Reading a nanobody interface with a UPF0235 protein

The target, a UPF0235 protein from Strongyloididae or possibly one domain of it: MRRSFLLGMKKNIKNKPLKVKEAPTENQTGPIVKNPDGTIVIKIHATPGAKKNTILEIGDEEIRTQINSPPVDGKANDELISFFRDILDVKKSEIFIDKGLKSRNKLLVVNSPKYDVQTLKVKLYASLEK

The starting binder, a 123-residue nanobody: QVQLVESGGGLVQAGGSLRLSCAASGRDFSEMVMGWFRQAPGKERESVAAIRSDKVLTHYADSVKGRFTISRDNSKNTVYLQMNSLKPEDTAVYYCAAADMKKNSDGKPPWYWGQGTQVTVSS

Computed backbone of the complex, before any changes:
Amino acid sequence: MRRSFLLGMKKNIKNKPLKVKEAPTENQTGPIVKNPDGTIVIKIHATPGAKKNTILEIGDEEIRTQINSPPVDGKANDELISFFRDILDVKKSEIFIDKGLKSRNKLLVVNSPKYDVQTLKVKLYASLEK
Amino acid sequence: QVQLVESGGGLVQAGGSLRLSCAASGRDFSEMVMGWFRQAPGKERESVAAIRSDKVLTHYADSVKGRFTISRDNSKNTVYLQMNSLKPEDTAVYYCAAADMKKNSDGKPPWYWGQGTQVTVSS
Repeated sequence: MRRSFLLGMKKNIKNKPLKVKEAPTENQTGPIVKNPDGTIVIKIHATPGAKKNTILEIGDEEIRTQINSPPVDGKANDELISFFRDILDVKKSEIFIDKGLKSRNKLLVVNSPKYDVQTLKVKLYASLEK
Repeated sequence: QVQLVESGGGLVQAGGSLRLSCAASGRDFSEMVMGWFRQAPGKERESVAAIRSDKVLTHYADSVKGRFTISRDNSKNTVYLQMNSLKPEDTAVYYCAAADMKKNSDGKPPWYWGQGTQVTVSS
């Protein structure tokens, strides 16, 4: 069980808490956070089998998303990536699923110079259906 | 091309109010999400408030909910931030920003930014 999009890569064996800052910034909590390497992680709960791709809610810990795909891991993942890629208008190489390939709880990584956590957050809020 | 010009910043005592304005030009911004961001010295820029083109969907940072109100006047291509009950921790440069909700043309940035306006809240 792993929440390690923040820490997870054992890049540093030195018994660190690696480069963790003392005081958490706004970019370290919630469903959209910044990795130590500068990439952005979006914590998604994805529900396949919907008629339309939809961001339902941006909650405190995750973004609830419906995906228009069969409930088959590879297809749901491809559709999820495509959906967020279109919203964010980023290159295919700039967005991928890091963790949760076989889980509804997925970590989507965005590596694009177009966004920081805060601008990405606002763009996703603007994409809510309500 | 979209250009964003902020006004309304200044010095105010804690508990006071300010109203920021942001005039957009270059296209009809009714197709854009618009918002306010702020950056205090030594801190990362943070989102403050945003308003979607339909004016129904709004978002506020937790630190400003109930005190700040975002609104927009599409006939004037202007977005406003009414800031009430100001606190010293609201001291920052406030930036107007806009993003096209449609897919961008080749090479355009996803966000347009104003120059910023200083807000200083004294104790």

The site centers on the target's helical stretch from Gln118 to Ser127 and the loop residues on either side, with Asp86, Asp89, Glu26 and Asn27 among the other surfaces involved. The nanobody meets it with both framework and CDR residues. Numbering is sequential along each chain and follows no antibody scheme.

All structures and mutation effects here are inferred from computer predictions, and none was measured. Each variant is compared with the parent sequence, meaning the best design up to that point.

Q: What does Trp111Tyr do in the binder's CDR3?

A: It is computed to be strongly unfavorable. Trp111 rests against target Thr119 and Val122, whereas the tyrosine variant cannot be placed on the target with confidence. The smaller ring may cover this patch less well, but the uncertain structure cannot confirm that.

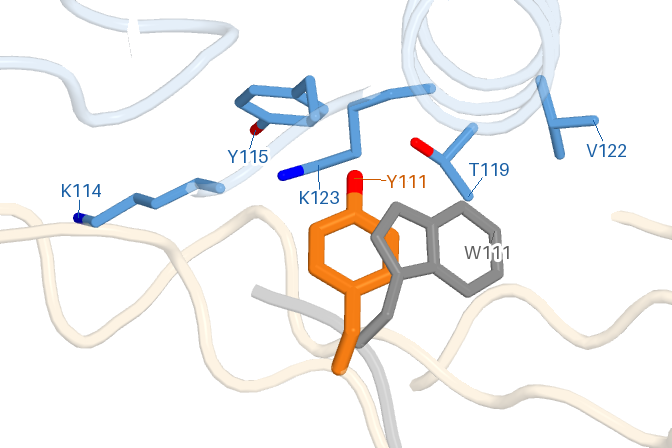
Trp111Tyr is overlaid on the parent's pose near target Thr119 and Val122, with the old side chain gray, the new one orange and target residues blue. Dashes in these pictures mark polar contacts in a single prediction; only those that persist from model to model count as bonds in the text.

Q: How does Arg52Gly, in CDR2, fare?

A: The computed effect is very unfavorable. Binder Arg52 lies against target Ala126 and hydrogen bonds to the backbone of Ala126 and Leu128. Glycine has no side chain to do either job, and no reliable binding pose emerges.

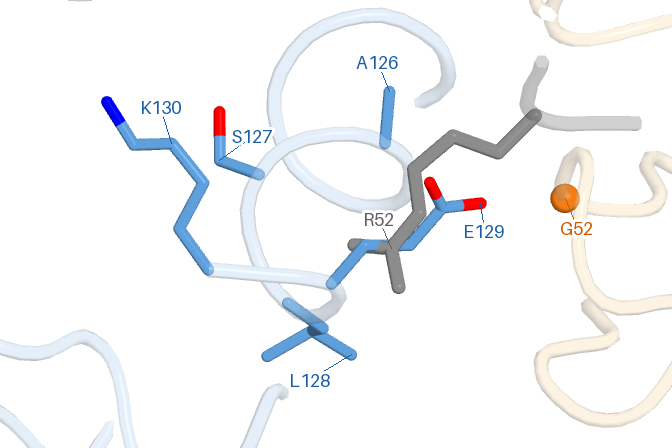
Arg52Gly is shown with target Ala126, Ser127 and Leu128.

Q: What about a large aromatic side chain there, with Arg52Trp?

A: This mutation is also computed to be strongly unfavorable, and its placement is again uncertain. Tryptophan has bulk, but lacks arginine's flexible reach and array of hydrogen bond donors. Those features probably matter more than size for engaging the target backbone at the end of the helix.

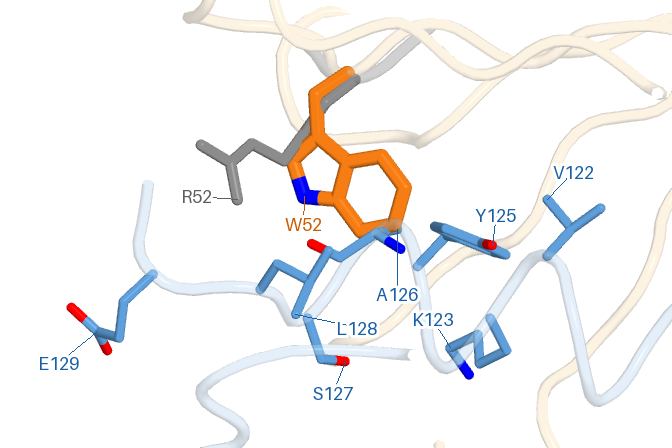
Arg52Trp is overlaid on the parent's pose near target Ala126 and Leu128.

Q: What follows from Lys103Tyr in CDR3?

A: It is computed to be unfavorable. Binder Lys103 forms a salt bridge with target Asp86 and leans on Asp89, while tyrosine keeps no stable contact. Binder Glu46 gains contact with target Gln118 and loses its close approach to the like-charged Glu26, but that apparently cannot make up for leaving the acidic patch.

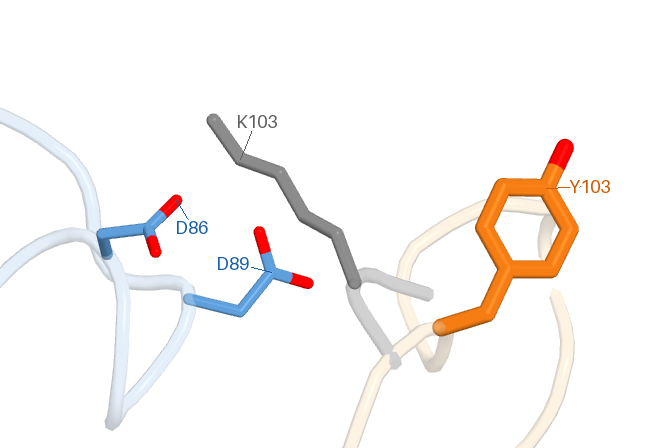
Lys103Tyr is shown with target Asp86 and Asp89.

Q: How does the design respond to Leu57Asn in CDR2?

A: The mutation is computed to be highly unfavorable. Binder Leu57 sits against target Ala126, and asparagine makes no lasting contact. An alanine methyl group offers a polar amide nothing to hydrogen bond with, so the loss of nonpolar packing is a plausible cause.

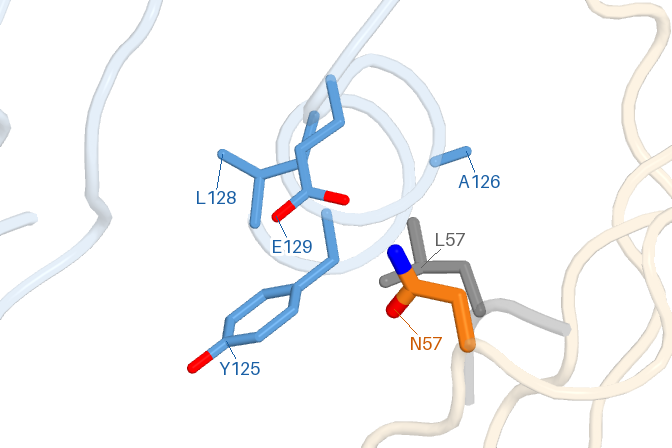
Leu57Asn is shown with target Tyr125, Ala126 and Leu128.

Q: What does Lys103Asn do?

A: It is computed to be roughly neutral. Asparagine replaces the salt bridge to target Asp86 with a hydrogen bond and still touches Asp89. This suggests that a well-placed polar partner is enough here, even without a positive charge. With no clear gain, the parent sequence keeps its lysine.

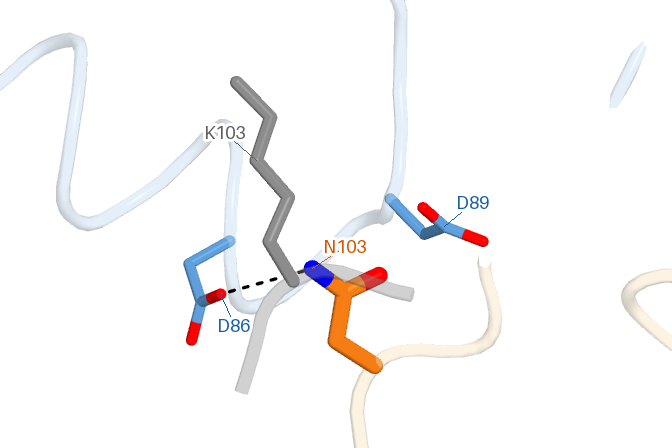
Lys103Asn is shown beside target Asp86 and Asp89.

Q: What is the effect of Pro110Arg in CDR3?

A: The computed result is strongly unfavorable. Binder Pro110 lies against target Lys114, but arginine holds no consistent contact, perhaps because the positive charges repel. Binder Met101 picks up a contact with target Lys123, which does not rescue the variant.

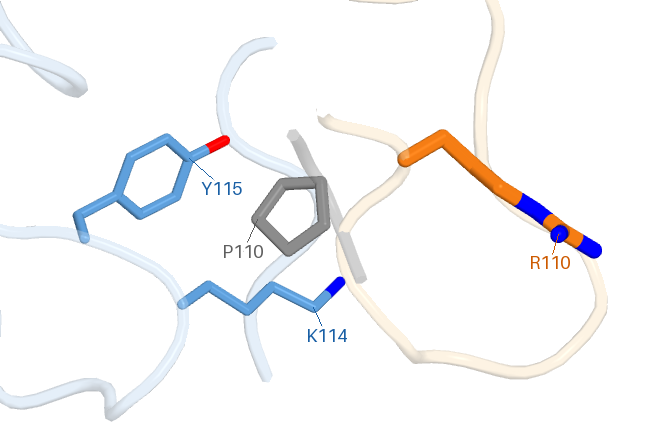
Pro110Arg is shown with target Lys114 and Tyr115.

Q: And the opposite charge, Pro110Asp?

A: This one is computed to be favorable, and it becomes the parent sequence. Aspartate stays against target Lys114 and adds a salt bridge to it, though it also comes near the like-charged Asp89. Binder Glu46 now touches target Gln118, and binder Met101 touches Lys123. Each of those side gains also appeared in an unfavorable variant, so pairing with Lys114 is the likelier explanation.

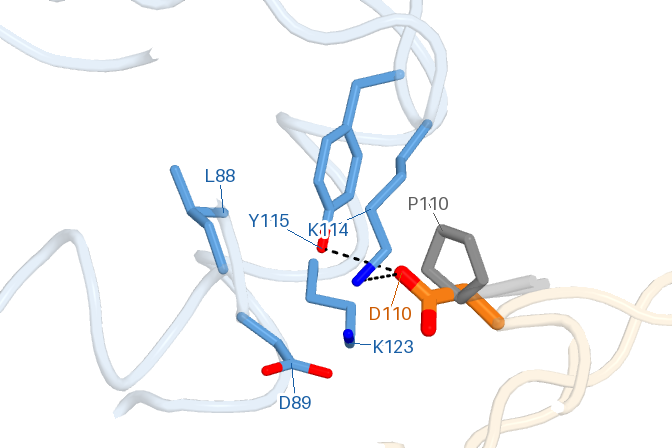
Pro110Asp is shown with target Asp89 and Lys114.

Q: With Asp110 in place, what does Trp111Tyr do?

A: Once more it is computed to be very unfavorable. The parent's tryptophan still covers target Thr119 and Val122, and the tyrosine variant again lacks a dependable pose. The neighboring aspartate does not make this exchange tolerable.

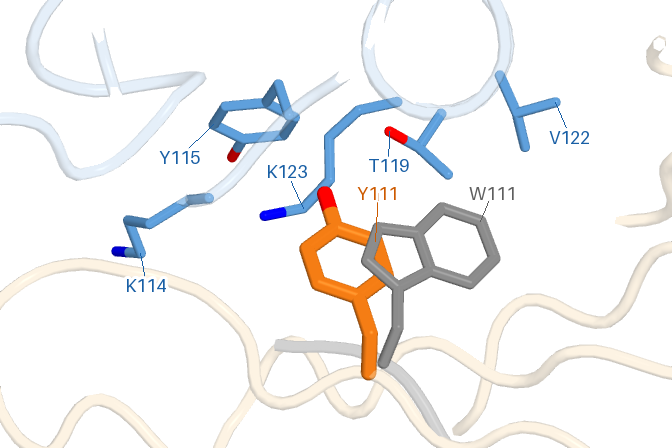
Trp111Tyr is overlaid on the Asp110 parent's pose near target Thr119 and Val122.

Q: How does Ala99Leu, early in CDR3, turn out?

A: It is computed to be favorable, and the parent sequence now carries both Leu99 and Asp110. Alanine makes no regular contact, whereas the longer leucine reaches target Lys123. Lysine has a hydrocarbon stem beneath its charged tip, which likely gives leucine a surface to rest on. The gain comes even though binder Ala50 loses touch with target Val122.

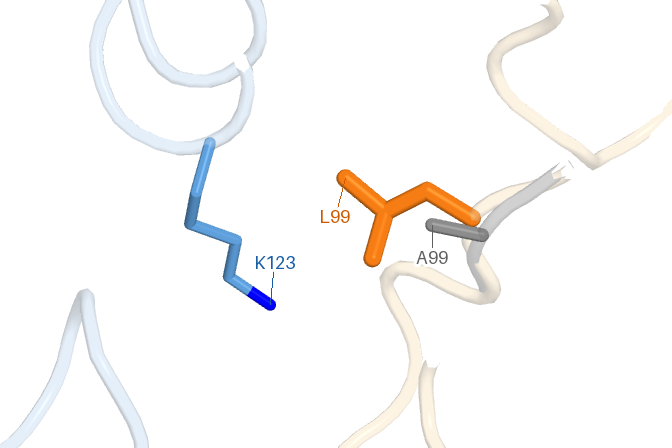
Ala99Leu is shown beside target Lys123, with the earlier binder overlaid on the new pose.

Q: What happens at that same position with Leu99Asp?

A: The change is computed to be strongly unfavorable. Aspartate keeps the contact with target Lys123 and forms a salt bridge to it, while binder Ser47 and Ala50 gain packing against target Gln118 and Val122. These contacts do not explain the result. One possibility is that stripping water from a charged group here costs more than the salt bridge returns.

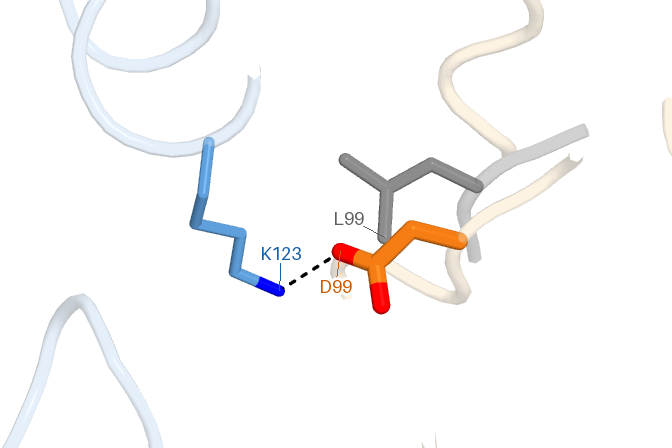
Leu99Asp is shown with target Lys123.

Q: What does Trp111Tyr do alongside both Leu99 and Asp110?

A: This time it is computed to make little difference, and the parent sequence retains tryptophan. Tyrosine loses the contact with target Val122 but stays against Thr119 and hydrogen bonds to its backbone. Binder Ser47 also gains packing against target Gln118. Only Leu99 distinguishes this background from the one in the previous Trp111Tyr variant, so it may steady the interface enough to accommodate the smaller ring.

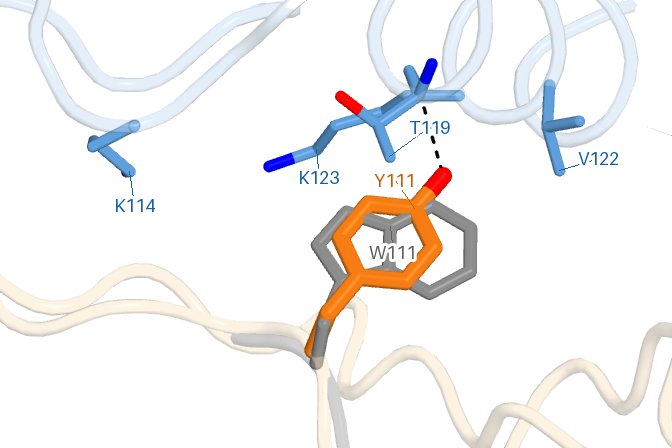
Trp111Tyr is shown with target Thr119, Val122 and Lys123.

Q: How does Lys103Trp compare with the parent sequence?

A: It is computed to be highly unfavorable. Lysine touches both target aspartates and forms its salt bridge with Asp86, while tryptophan only grazes Asp89. The binder shifts, and its Asn104 loses a backbone hydrogen bond to target Asp89, although its Ser47 gains packing against Gln118. Together with the tyrosine and asparagine results, this suggests that the patch suits slim polar side chains better than rings.

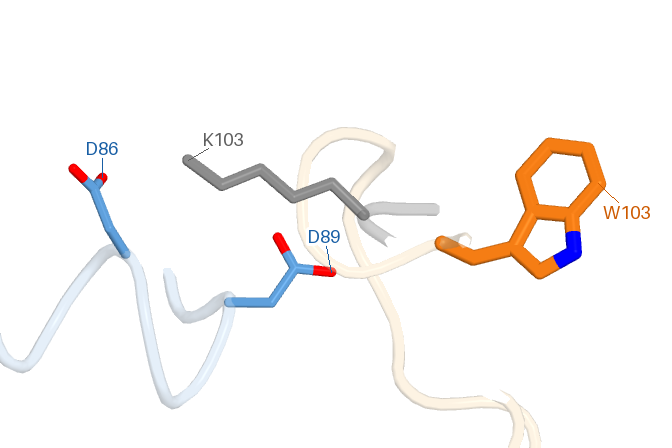
Lys103Trp is shown near target Asp86 and Asp89.

Q: What comes of His59Arg in CDR2?

A: The computed effect is unfavorable. Both side chains lie against target Tyr125, but arginine also brings a positive charge close to target Lys121. Repulsion is a reasonable explanation, since histidine makes the same contact while being shorter and usually uncharged.

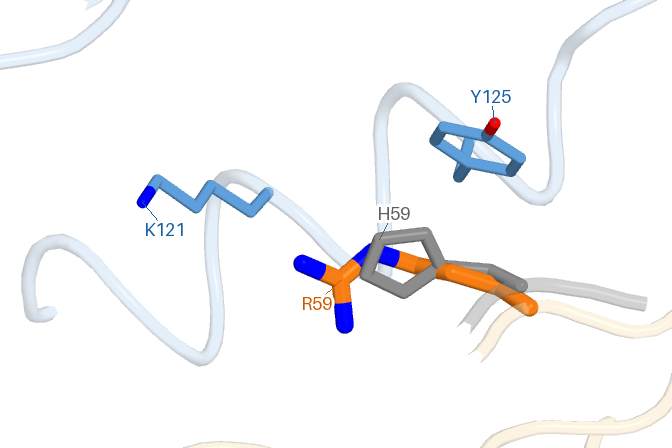
His59Arg is shown with target Lys121 and Tyr125.

Q: What does Arg52Ala do in the current parent sequence?

A: It is computed to be very unfavorable. Here binder Arg52 rests on target Ala126 and hydrogen bonds to the backbone of Leu128. Alanine is short, has no side-chain donor and makes no persistent contact, which fits a need for both reach and hydrogen bonding.

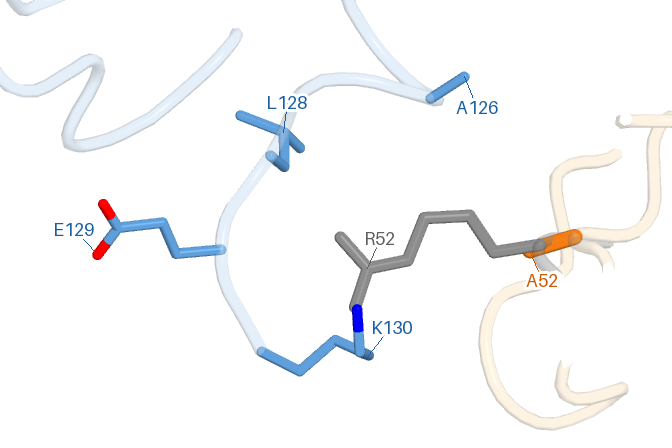
Arg52Ala is shown with target Ala126 and Leu128.

Q: And a small polar side chain, with Arg52Ser?

A: This too is computed to be strongly unfavorable. Serine touches target Glu129 in place of Ala126 and Leu128, and the binder settles in a different position, where its Glu44 forms a salt bridge with target Lys34. A hydroxyl can donate a hydrogen bond, but this one is probably too close to its own backbone to stand in for arginine.

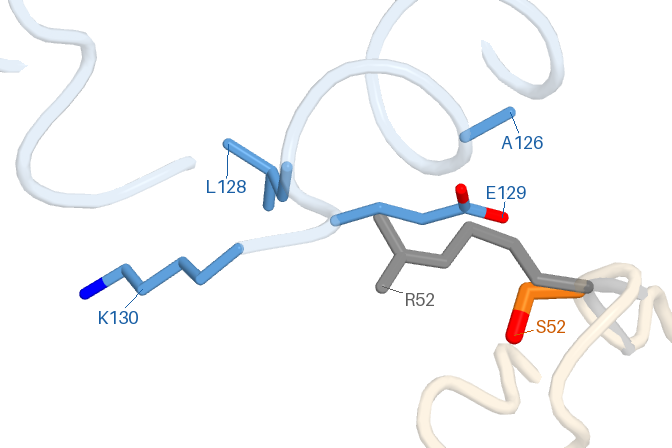
Arg52Ser is shown with target Ala126, Leu128 and Glu129.

The best design overall carries Ala99Leu and Pro110Asp. It is computed to be much more favorable than the starting nanobody, and its interface is predicted with confidence.

The final sequence: QVQLVESGGGLVQAGGSLRLSCAASGRDFSEMVMGWFRQAPGKERESVAAIRSDKVLTHYADSVKGRFTISRDNSKNTVYLQMNSLKPEDTAVYYCAALDMKKNSDGKPDWYWGQGTQVTVSS

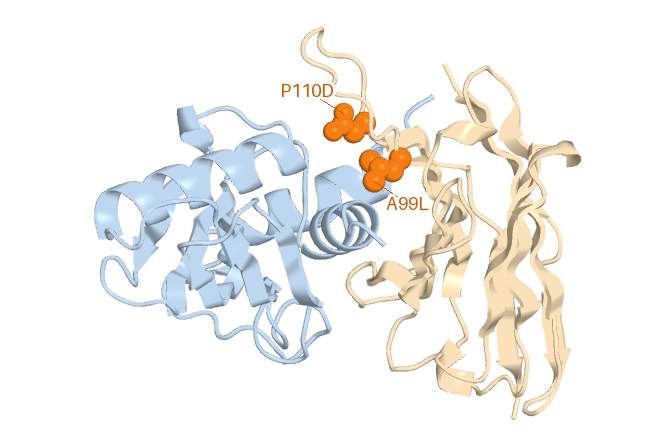
The final complex is shown with the target pale blue, the binder pale orange, and the changed side chains, Leu99 and Asp110, as orange spheres.

For this target, the predictions favor nonpolar cover along the helix and well-placed polar groups around it. Binder Phe37, Trp111 and Trp113 cover the surface around target Thr119 and Val122, while binder Val33, Leu99 and Met101 meet Lys123 and Ala126. Tryptophan is the safer choice at 111, since tyrosine is tolerated only with Leu99 present. Leucine is also preferred to asparagine at 57, although it has no steady contact in the final model.

At the edges, the predictions favor arginine at binder position 52 for the target backbone at Leu128, aspartate at 110 for Lys114, lysine or asparagine at 103 for Asp86, and histidine at 59 against Tyr125. Binder Glu44, Arg45, Ser47 and Asn104 supply further polar links, though no variant tests them.

The predictions argue against shrinking Arg52 or exchanging it for tryptophan, against aromatic rings at 103, and against arginine at 59 or 110, where target lysines are nearby. They also warn against giving every lysine an acidic partner: aspartate is favored opposite target Lys114, but opposite Lys123, at binder position 99, the predicted preference is leucine.